Changing a nanobody one residue at a time against an Hpt domain-containing protein

The target is an Hpt domain-containing protein from unclassified Psychrosphaera.

Target sequence, possibly a single domain: MMGEETLLKELLALFIEQTRLEIEGLFELLEQKDFIQISHVCHALKGAASNIGANKLNAICFKLELASGSTDISNCLELMQELNDEYVAFKSAIEHELK

Starting nanobody, numbered sequentially along the chain: QVQLQESGGGLVQAGGSLRLSCAASGTIGSIYLTGWYRQAPGKEREFVATIYSSGLIVYADSVKGRFTISRDNAKNTVYLQMNSLKPEDTAVYYCAVLDITPFLKRYWGQGTQVTVSS

Modelled complex:
Amino acid sequence: MMGEETLLKELLALFIEQTRLEIEGLFELLEQKDFIQISHVCHALKGAASNIGANKLNAICFKLELASGSTDISNCLELMQELNDEYVAFKSAIEHELK
Amino acid sequence: QVQLQESGGGLVQAGGSLRLSCAASGTIGSIYLTGWYRQAPGKEREFVATIYSSGLIVYADSVKGRFTISRDNAKNTVYLQMNSLKPEDTAVYYCAVLDITPFLKRYWGQGTQVTVSS
């Protein structure tokens, strides 16, 4: 039977991998100027980040969702790069903590 | 695994032009974005321009119509042609790339100083 600590590690690993794929997708969606899909991805990421207590990721997702609504390409790109930087920092912190 | 070398900065009079270069080396086959950023003294670093591997180009509003980003794939070099320079363009200009493989890695150059005198 899997213990609570092992289950948490598996959930965080899934969050980390899924978030990587979604951030990659955001850059591609901006290239396509698909602001509706950007908004949907940001909304989902915002919820996932909130559920695991990743507050900095959540805050950036909120700003990006708003920027996609105003179709501001350069602001979206800046926020996506900030999101990527924060994701890398979050991943590194989680991997260190879980050792 | 990406090394970036900026060049082309210097001192120029307002209204003048400069061309910055960003030469990339190392494991460059998966670079997705190449961009220029700038940081003036006491200010946060700000976005200037980026070019996607597909060729799509995005500019900051403050430089549209004055700056042009371009790429020479044979030389693995991205350029920033800066025309109609203003004193407020004075900053250290950084080149950066986003490499999706491995894992959304960003690489930065060392920066090149651009000074626009009035």
């Amino acid at each position: 039977m899997m213990g609570e600590e092992t289950l948490l590690k598996e959930l965080l690993a899934l969050f980390i991998e899924q978030t990587r794929l979604e951030i990659e997708g955001l850059f591609e969606l901006l290239e396509q100027k698909d602001f509706i899909q950007i908004s949907h991805v940001c909304h989902a990421l915002k919820g996932a980040a909130s559920n695991i207590g990743a507050n900095k990721l959540n805050a950036i997702c909120f700003k990006l969702e708003l920027a996609s609504g105003s179709t501001d390409i350069s602001n979206c790109l800046e926020l996506m790069q900030e999101l990527n930087d924060e994701y890398v920092a979050f991943k590194s912190a989680i991997e260190h903590e879980l050792k | 695994q990406v090394q970036l070398q900026e060049s082309g900065g210097g001192l120029v009079q307002a209204g003048g032009s400069l061309r910055l270069s960003c030469a990339a080396s190392g494991t460059i086959g998966s670079i997705y974005l190449t961009g220029w950023y700038r940081q003036a003294p006491g200010k946060e670093r700000e976005f200037v321009a980026t070019i996607y591997s597909s060729g799509l180009i995005v500019y900051a509003d403050s430089v549209k119509g004055r700056f042009t980003i371009s790429r020479d794939n044979a030389k693995n070099t991205v350029y920033l042609q800066m025309n109609s320079l203003k004193p407020e363009d004075t900053a250290v200009y950084y080149c950066a790339v986003l490499d999706i493989t491995p894992f959304l890695k960003r690489y930065w150059g060392q920066g090149t100083q651009v000074t626009v005198s009035s």

All structures and binding effects here are inferred by computation, not observed in experiments.

The first step is p.Tyr52Phe in the binder's CDR2, where the tyrosine hydrogen bonds to the backbone of target Phe27 and rests against target Glu31. The mutant is predicted to bind more avidly than the starting design and becomes the incumbent, the design that the next change builds on. Phenylalanine gives up the hydrogen bond, stays against Glu31 and adds packing on target Leu77. A fully nonpolar ring probably suits that leucine better.

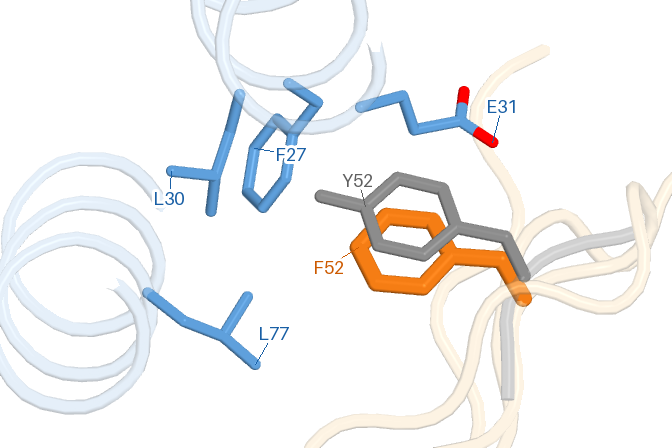
The p.Tyr52Phe change near target Phe27, Leu30, Glu31 and Leu77, with the old side chain gray, the new one orange and target residues blue. Here and below, any dashes link polar atoms that lie close in one sampled model; the description keeps to bonds found in a majority of the models.

Next is p.Val58Thr, also in CDR2, where valine packs against target Ile73, Ser74 and Leu77. Predicted association is strongly disfavored relative to the incumbent, so valine stays. No reliable pose emerges to inspect. Threonine has nearly the same shape, which suggests the trouble is a hydroxyl replacing a methyl on a largely hydrophobic patch.

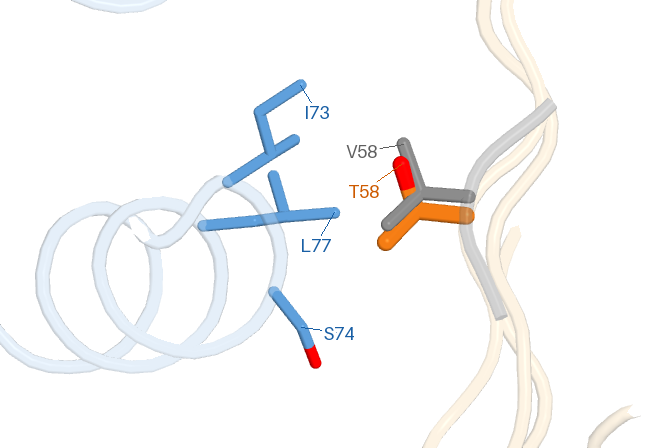
The p.Val58Thr change beside target Ile73, Ser74 and Leu77.

In CDR3, p.Arg106Gln replaces an arginine that hydrogen bonds to target Gln81 and forms a salt bridge with target Asp85. Predicted binding heads sharply downward, and the change is dropped. The model cannot place this binder with confidence. Glutamine can still hydrogen bond, but it is shorter and neutral, so the missing charge pair is a likely cause.

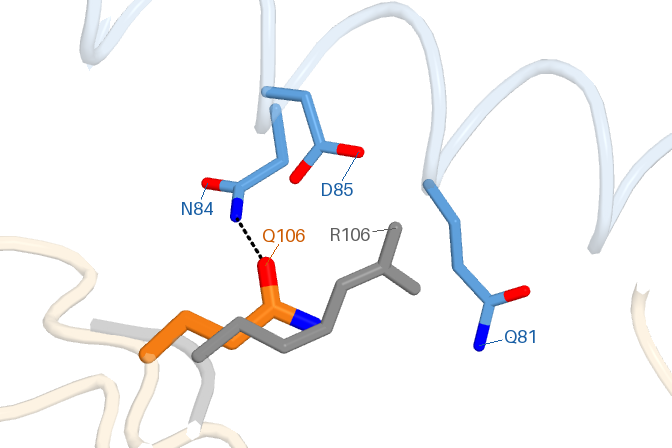
The p.Arg106Gln change with target Gln81, Asn84 and Asp85.

The following step, p.Arg106Tyr, puts an aromatic residue in place of the same partner of target Gln81 and Asp85. Against the incumbent it computes as far worse, and arginine remains. Again there is no trustworthy pose. Tyrosine offers bulk and a hydroxyl, but presumably neither substitutes for a flexible, positive side chain facing an aspartate.

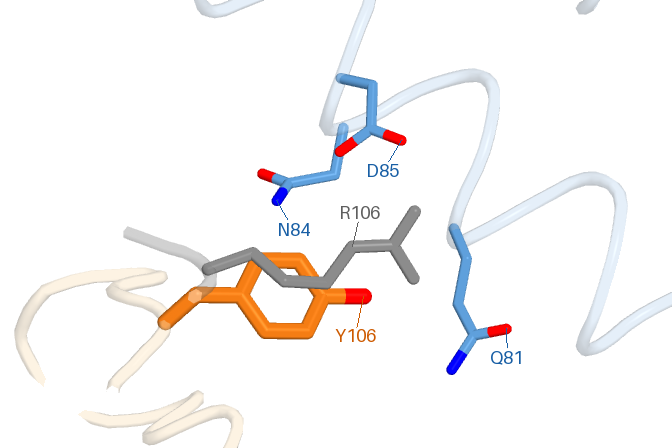
The p.Arg106Tyr change with target Gln81, Asn84 and Asp85.

With p.Leu104Val we move to a CDR3 leucine that lies against target Arg20, Ile23, Glu24, Asn84 and Tyr87, while its backbone hydrogen bonds to Asn84. Here the change greatly lowers predicted binding and is discarded. Without a dependable pose, the reason is a guess: valine branches right beside the backbone and may fit this part of the loop poorly.

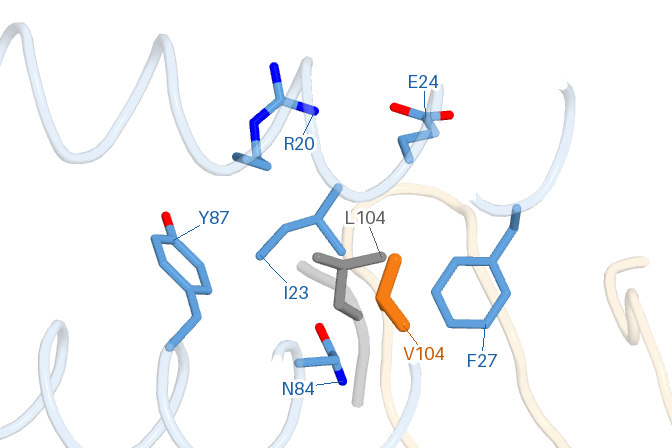
The p.Leu104Val change among target Arg20, Ile23, Glu24, Phe27, Asn84 and Tyr87.

Then comes p.Tyr59Lys, at a CDR2 tyrosine that only grazes target Ser74. The variant's predicted affinity is about level with the incumbent's, and it is not adopted. Lysine grazes Ser74 too. This side chain seems too peripheral for the choice between a ring and a charge to matter.

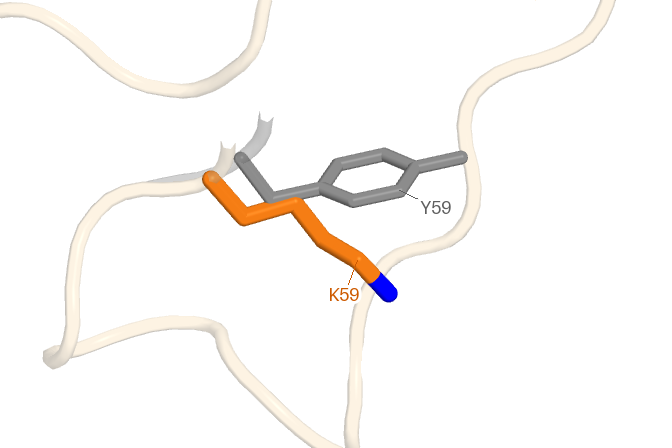
The p.Tyr59Lys change, with no target residue near enough to draw.

In CDR1, p.Ile31Arg replaces an isoleucine that has no consistent contact with the target. This mutant should, by the prediction, bind more avidly, and it takes over as the incumbent. Binder Arg31 forms a salt bridge with target Glu31, and binder Arg106 adds packing and a hydrogen bond to the backbone of target Gln81. A long cation probably suits this acidic stretch of helix, though the shift at Arg106 may also contribute.

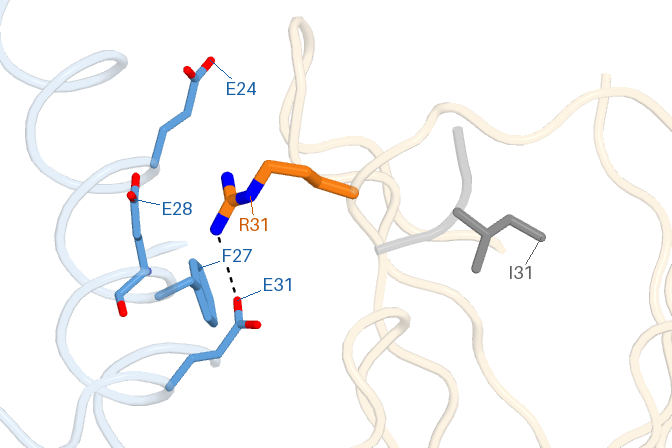
The p.Ile31Arg change near target Glu24, Phe27, Glu28 and Glu31, with the old binder laid onto the new pose.

Back in CDR3, p.Leu104Thr changes the leucine that spans target Arg20, Ile23, Glu24, Asn84 and Tyr87. The computed association is disfavored relative to the incumbent, which keeps its leucine. Threonine retains the backbone hydrogen bond to Asn84 but none of the packing. It shares valine's branching, so an awkward shape may matter more than the lost contacts alone.

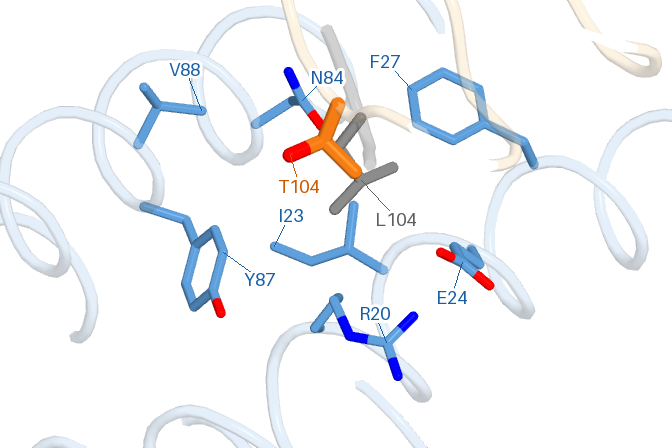
The p.Leu104Thr change among target Arg20, Ile23, Glu24, Asn84 and Tyr87.

The next step is p.Leu56Ser, at a CDR2 leucine resting on target Glu31. Predicted binding shows no real movement, and the incumbent stands. Serine keeps that contact and hydrogen bonds to the glutamate, but binder Arg31 loses its salt bridge to the same residue, and binder Phe52 comes off target Leu77. The gain and the losses plausibly cancel.

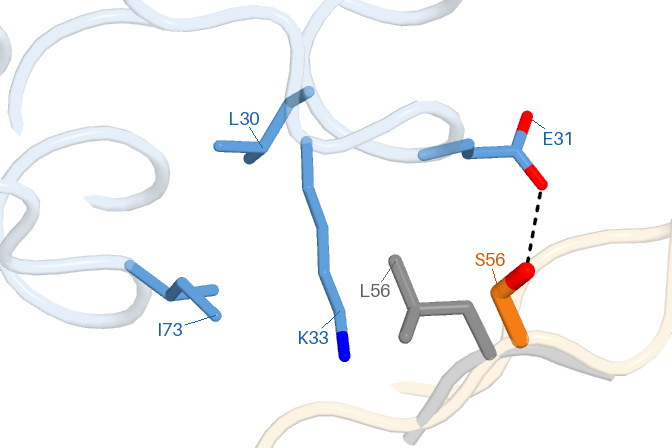
The p.Leu56Ser change near target Leu30, Glu31, Lys33 and Ile73.

Now p.Phe52His alters the CDR2 ring, which in the incumbent packs on target Phe27, Glu31 and Leu77. The modelled comparison comes out far worse, so phenylalanine is retained. No convincing pose is found. Histidine is aromatic but smaller and much more polar, probably a poor match for the nonpolar surface of Phe27 and Leu77.

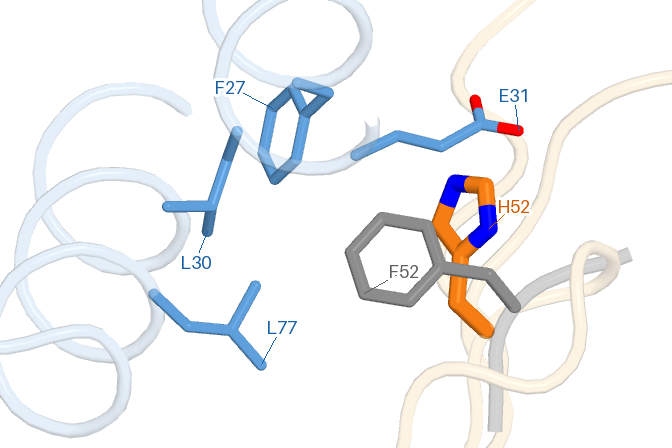
The p.Phe52His change with target Phe27, Leu30, Glu31 and Leu77.

In CDR3, p.Thr101Lys lengthens a residue that just brushes target Glu24. Here the change keeps predicted binding roughly steady and is not carried forward. Lysine packs on Glu24, and binder Arg31 settles against target Glu28. The lysine forms no salt bridge, which may be why an extra positive charge earns nothing.

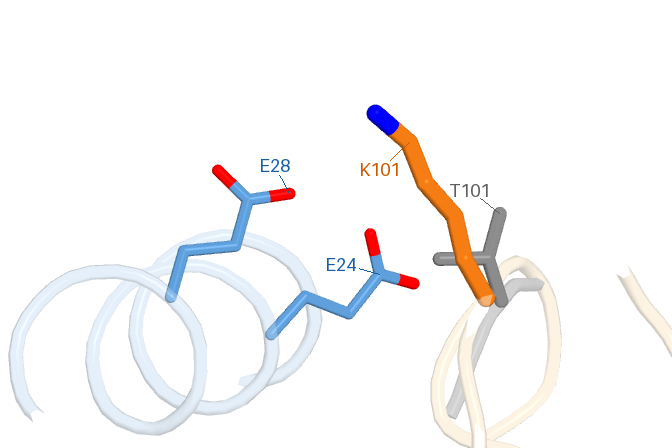
The p.Thr101Lys change near target Glu24 and Glu28.

With p.Phe52Met, a flexible chain replaces the CDR2 ring that touches target Phe27, Glu31 and Leu77. The variant shows a large predicted affinity loss and is set aside. Methionine still reaches Phe27 and Glu31, but both it and the binder's framework Phe47 lose Leu77, and binder Arg106 loses its bond to the backbone of target Gln81. New contacts, from binder Arg31 to target Glu28 and binder Leu33 to target Gln81, apparently do not compensate. Position 52 seems to need a rigid ring as well as hydrophobicity.

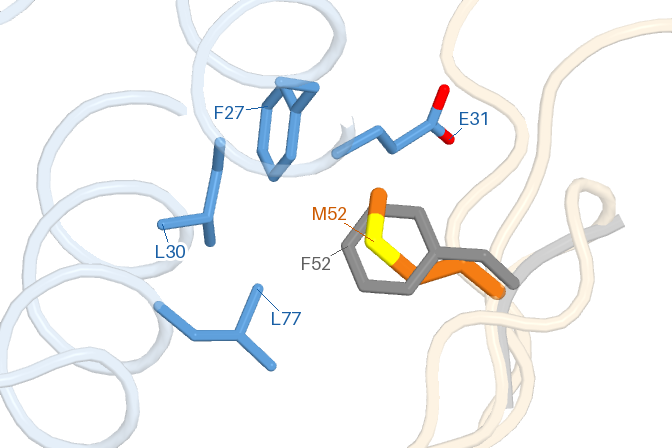
The p.Phe52Met change with target Phe27, Leu30, Glu31 and Leu77.

Next, p.Arg106Asn shortens the CDR3 residue that engages target Gln81 and pairs with target Asp85. The mutant is expected to bind less avidly than the incumbent, so arginine stays. Asparagine only skims target Asn84 and Asp85, and binder Leu98 slips off Asn84, although binder Leu56 gains target Ile73. As with glutamine and tyrosine, losing arginine's charge and reach is the likely cost.

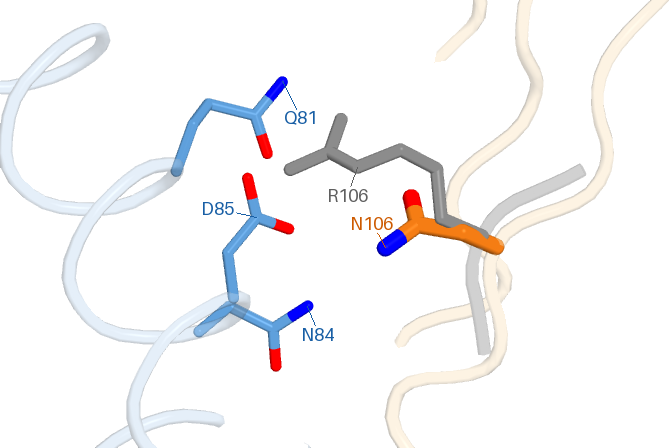
The p.Arg106Asn change with target Gln81, Asn84 and Asp85.

The change p.Val58Thr is tried again, now alongside binder Arg31, with valine still packed on target Ile73, Ser74 and Leu77. Predicted association is disfavored, though less severely than before, and the incumbent holds. This time there is a pose, and threonine touches the same residues. The backbone of binder Tyr59 gains a hydrogen bond to Ser74, while binder Arg106 stops packing on target Gln81. The contacts explain little, but a penalty for covering a hydroxyl with nonpolar neighbors would fit both attempts.

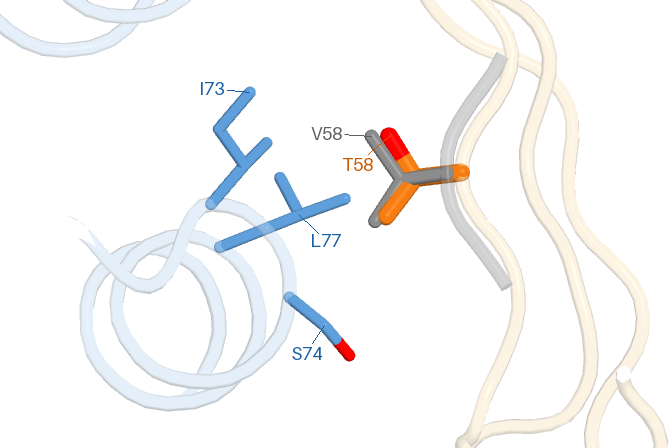
The p.Val58Thr change in the Arg31 background, beside target Ile73, Ser74 and Leu77.

In CDR3, p.Pro102Gly replaces a proline whose backbone hydrogen bonds to target Arg20. Predicted binding moves upward, making this the new incumbent. Glycine has no steady contact itself, but neighboring Phe103 now packs on Arg20. Binder Arg31 also gains packing on target Glu28, and the Tyr59 backbone bonds to target Ser74, while Arg106 loses its bond to the target's Gln81 backbone. Removing proline's constraint may let the loop settle more comfortably.

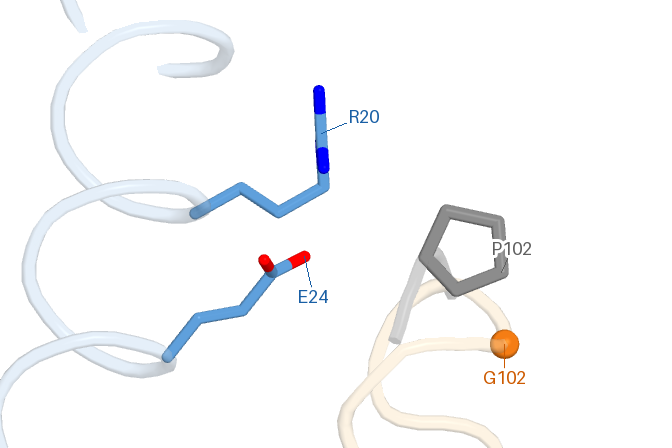
The p.Pro102Gly change near target Arg20 and Glu24.

The following step is p.Leu98Tyr, at a CDR3 leucine packed on target Phe27 and Asn84. It computes as far worse than the incumbent and is dropped. Tyrosine leaves Phe27, packs on target Gln81 and Asn84, and hydrogen bonds to target Asp85 and the Gln81 backbone. Meanwhile binder Arg106 loses its hydrogen bond to Gln81. The larger residue appears to abandon a useful hydrophobic contact and intrude on the arginine's partners.

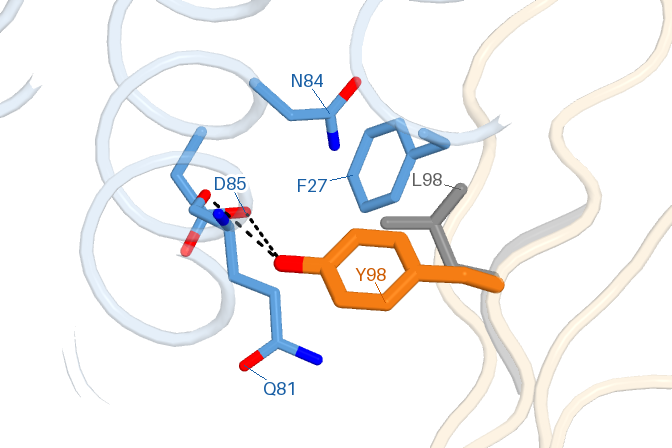
The p.Leu98Tyr change with target Phe27, Gln81, Asn84 and Asp85.

With p.Leu104Gly, the CDR3 side chain lying on target Arg20, Ile23, Glu24, Asn84 and Tyr87 is removed altogether. Here predicted binding stays about steady, and the incumbent keeps leucine. Only the backbone hydrogen bond to Asn84 survives, so the contacts do not explain the result. Perhaps glycine lets the loop adapt where valine and threonine cannot, although those were tested with Pro102 still present.

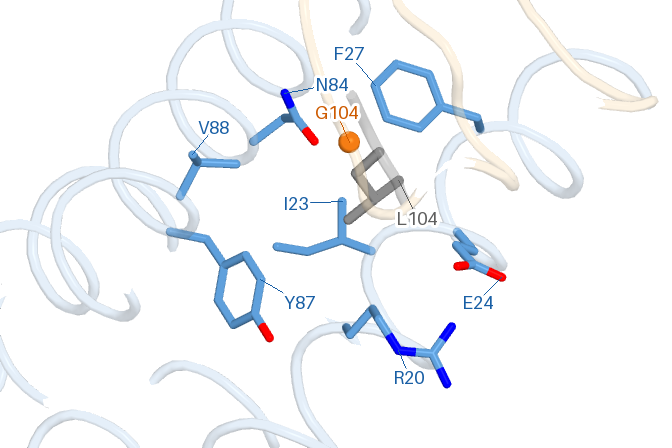
The p.Leu104Gly change among target Arg20, Ile23, Glu24, Asn84 and Tyr87.

Then p.Ile100Met changes a CDR3 isoleucine that packs on target Glu24 and Phe27. The variant shows a predicted affinity loss and is not kept. Methionine holds Phe27 but loses Glu24, and binder Phe103 comes off target Arg20. Polar links appear from binder Arg31 to target Glu28, from the Gly102 backbone to Arg20, and from Arg106 to the target's Gln81 backbone. They seem not to repay the snug packing of the more compact isoleucine.

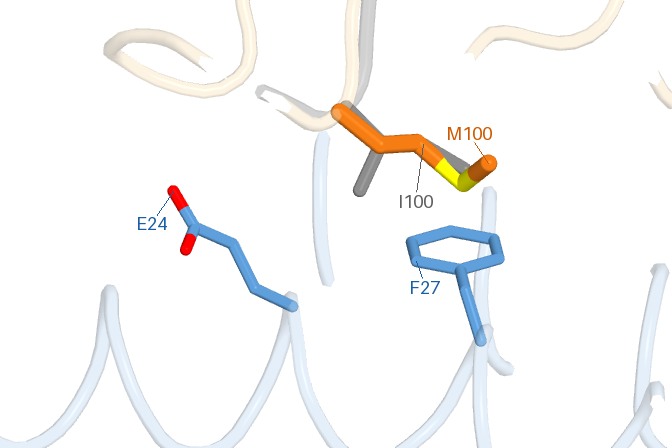
The p.Ile100Met change with target Glu24 and Phe27.

The change p.Leu104Met puts a longer, unbranched chain where the CDR3 leucine meets target Arg20, Ile23, Glu24, Asn84 and Tyr87. The mutant is predicted to bind less avidly, so the incumbent remains. Methionine keeps those contacts except Tyr87, but binder Ile100 loses Glu24, Phe103 loses Arg20, and Tyr59 loses its bond to target Ser74. New hydrogen bonds join the Gly102 backbone to Glu24, and Arg106 to the target's Gln81 backbone. Since glycine is tolerated, disturbed neighbors are a likelier cause than the missing Tyr87 contact.

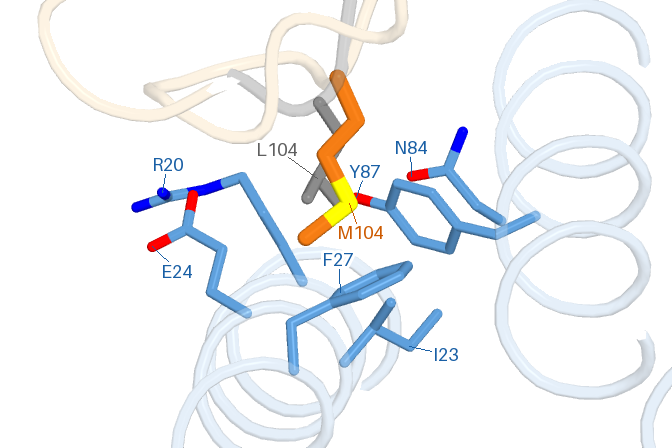
The p.Leu104Met change among target Arg20, Ile23, Glu24, Asn84 and Tyr87.

The best design overall carries p.Ile31Arg, p.Tyr52Phe and p.Pro102Gly. It is predicted to bind far better than the starting nanobody, with a confidently modelled interface.

Final sequence: QVQLQESGGGLVQAGGSLRLSCAASGTIGSRYLTGWYRQAPGKEREFVATIFSSGLIVYADSVKGRFTISRDNAKNTVYLQMNSLKPEDTAVYYCAVLDITGFLKRYWGQGTQVTVSS

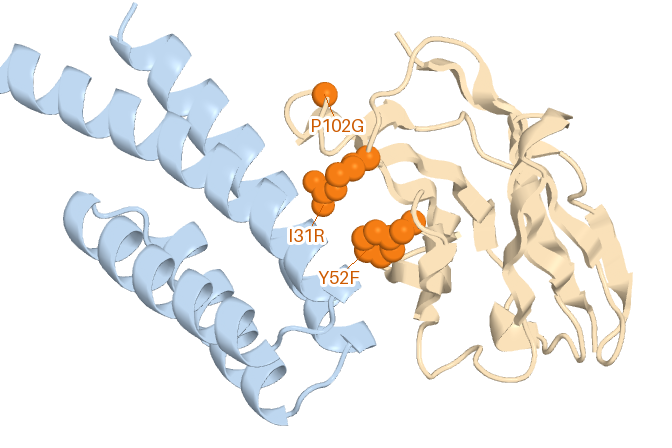
The whole final complex, with the target pale blue, the binder pale orange and the side chains that differ from the start as orange spheres.

For this target, the predictions favor nonpolar coverage of the helical surface around Phe27, Ile73 and Leu77. On the binder, that means phenylalanine at 52, valine at 58, leucine at 98 and isoleucine at 100. Binder Leu33, Phe47 and Thr50 also pack there, but their importance is untested. The acidic residues flanking this surface favor arginine, at binder position 106 for target Asp85 and Gln81, and at 31 for target Glu31.

In CDR3, the predictions prefer glycine to proline at 102, with Phe103 against target Arg20. Position 104 bonds to target Asn84 through its backbone and accepts leucine or, in the Gly102 design, glycine, while valine, threonine and methionine fare worse. Positions 56, 59 and 101 each tolerate the one alternative tried.

The predictions argue against polar replacements at 52 or 58, methionine at 52 or 100, a bulky tyrosine at 98, and neutral replacements for Arg106. Extra hydrogen bonds are not enough to improve predicted binding when they come at the expense of existing packing.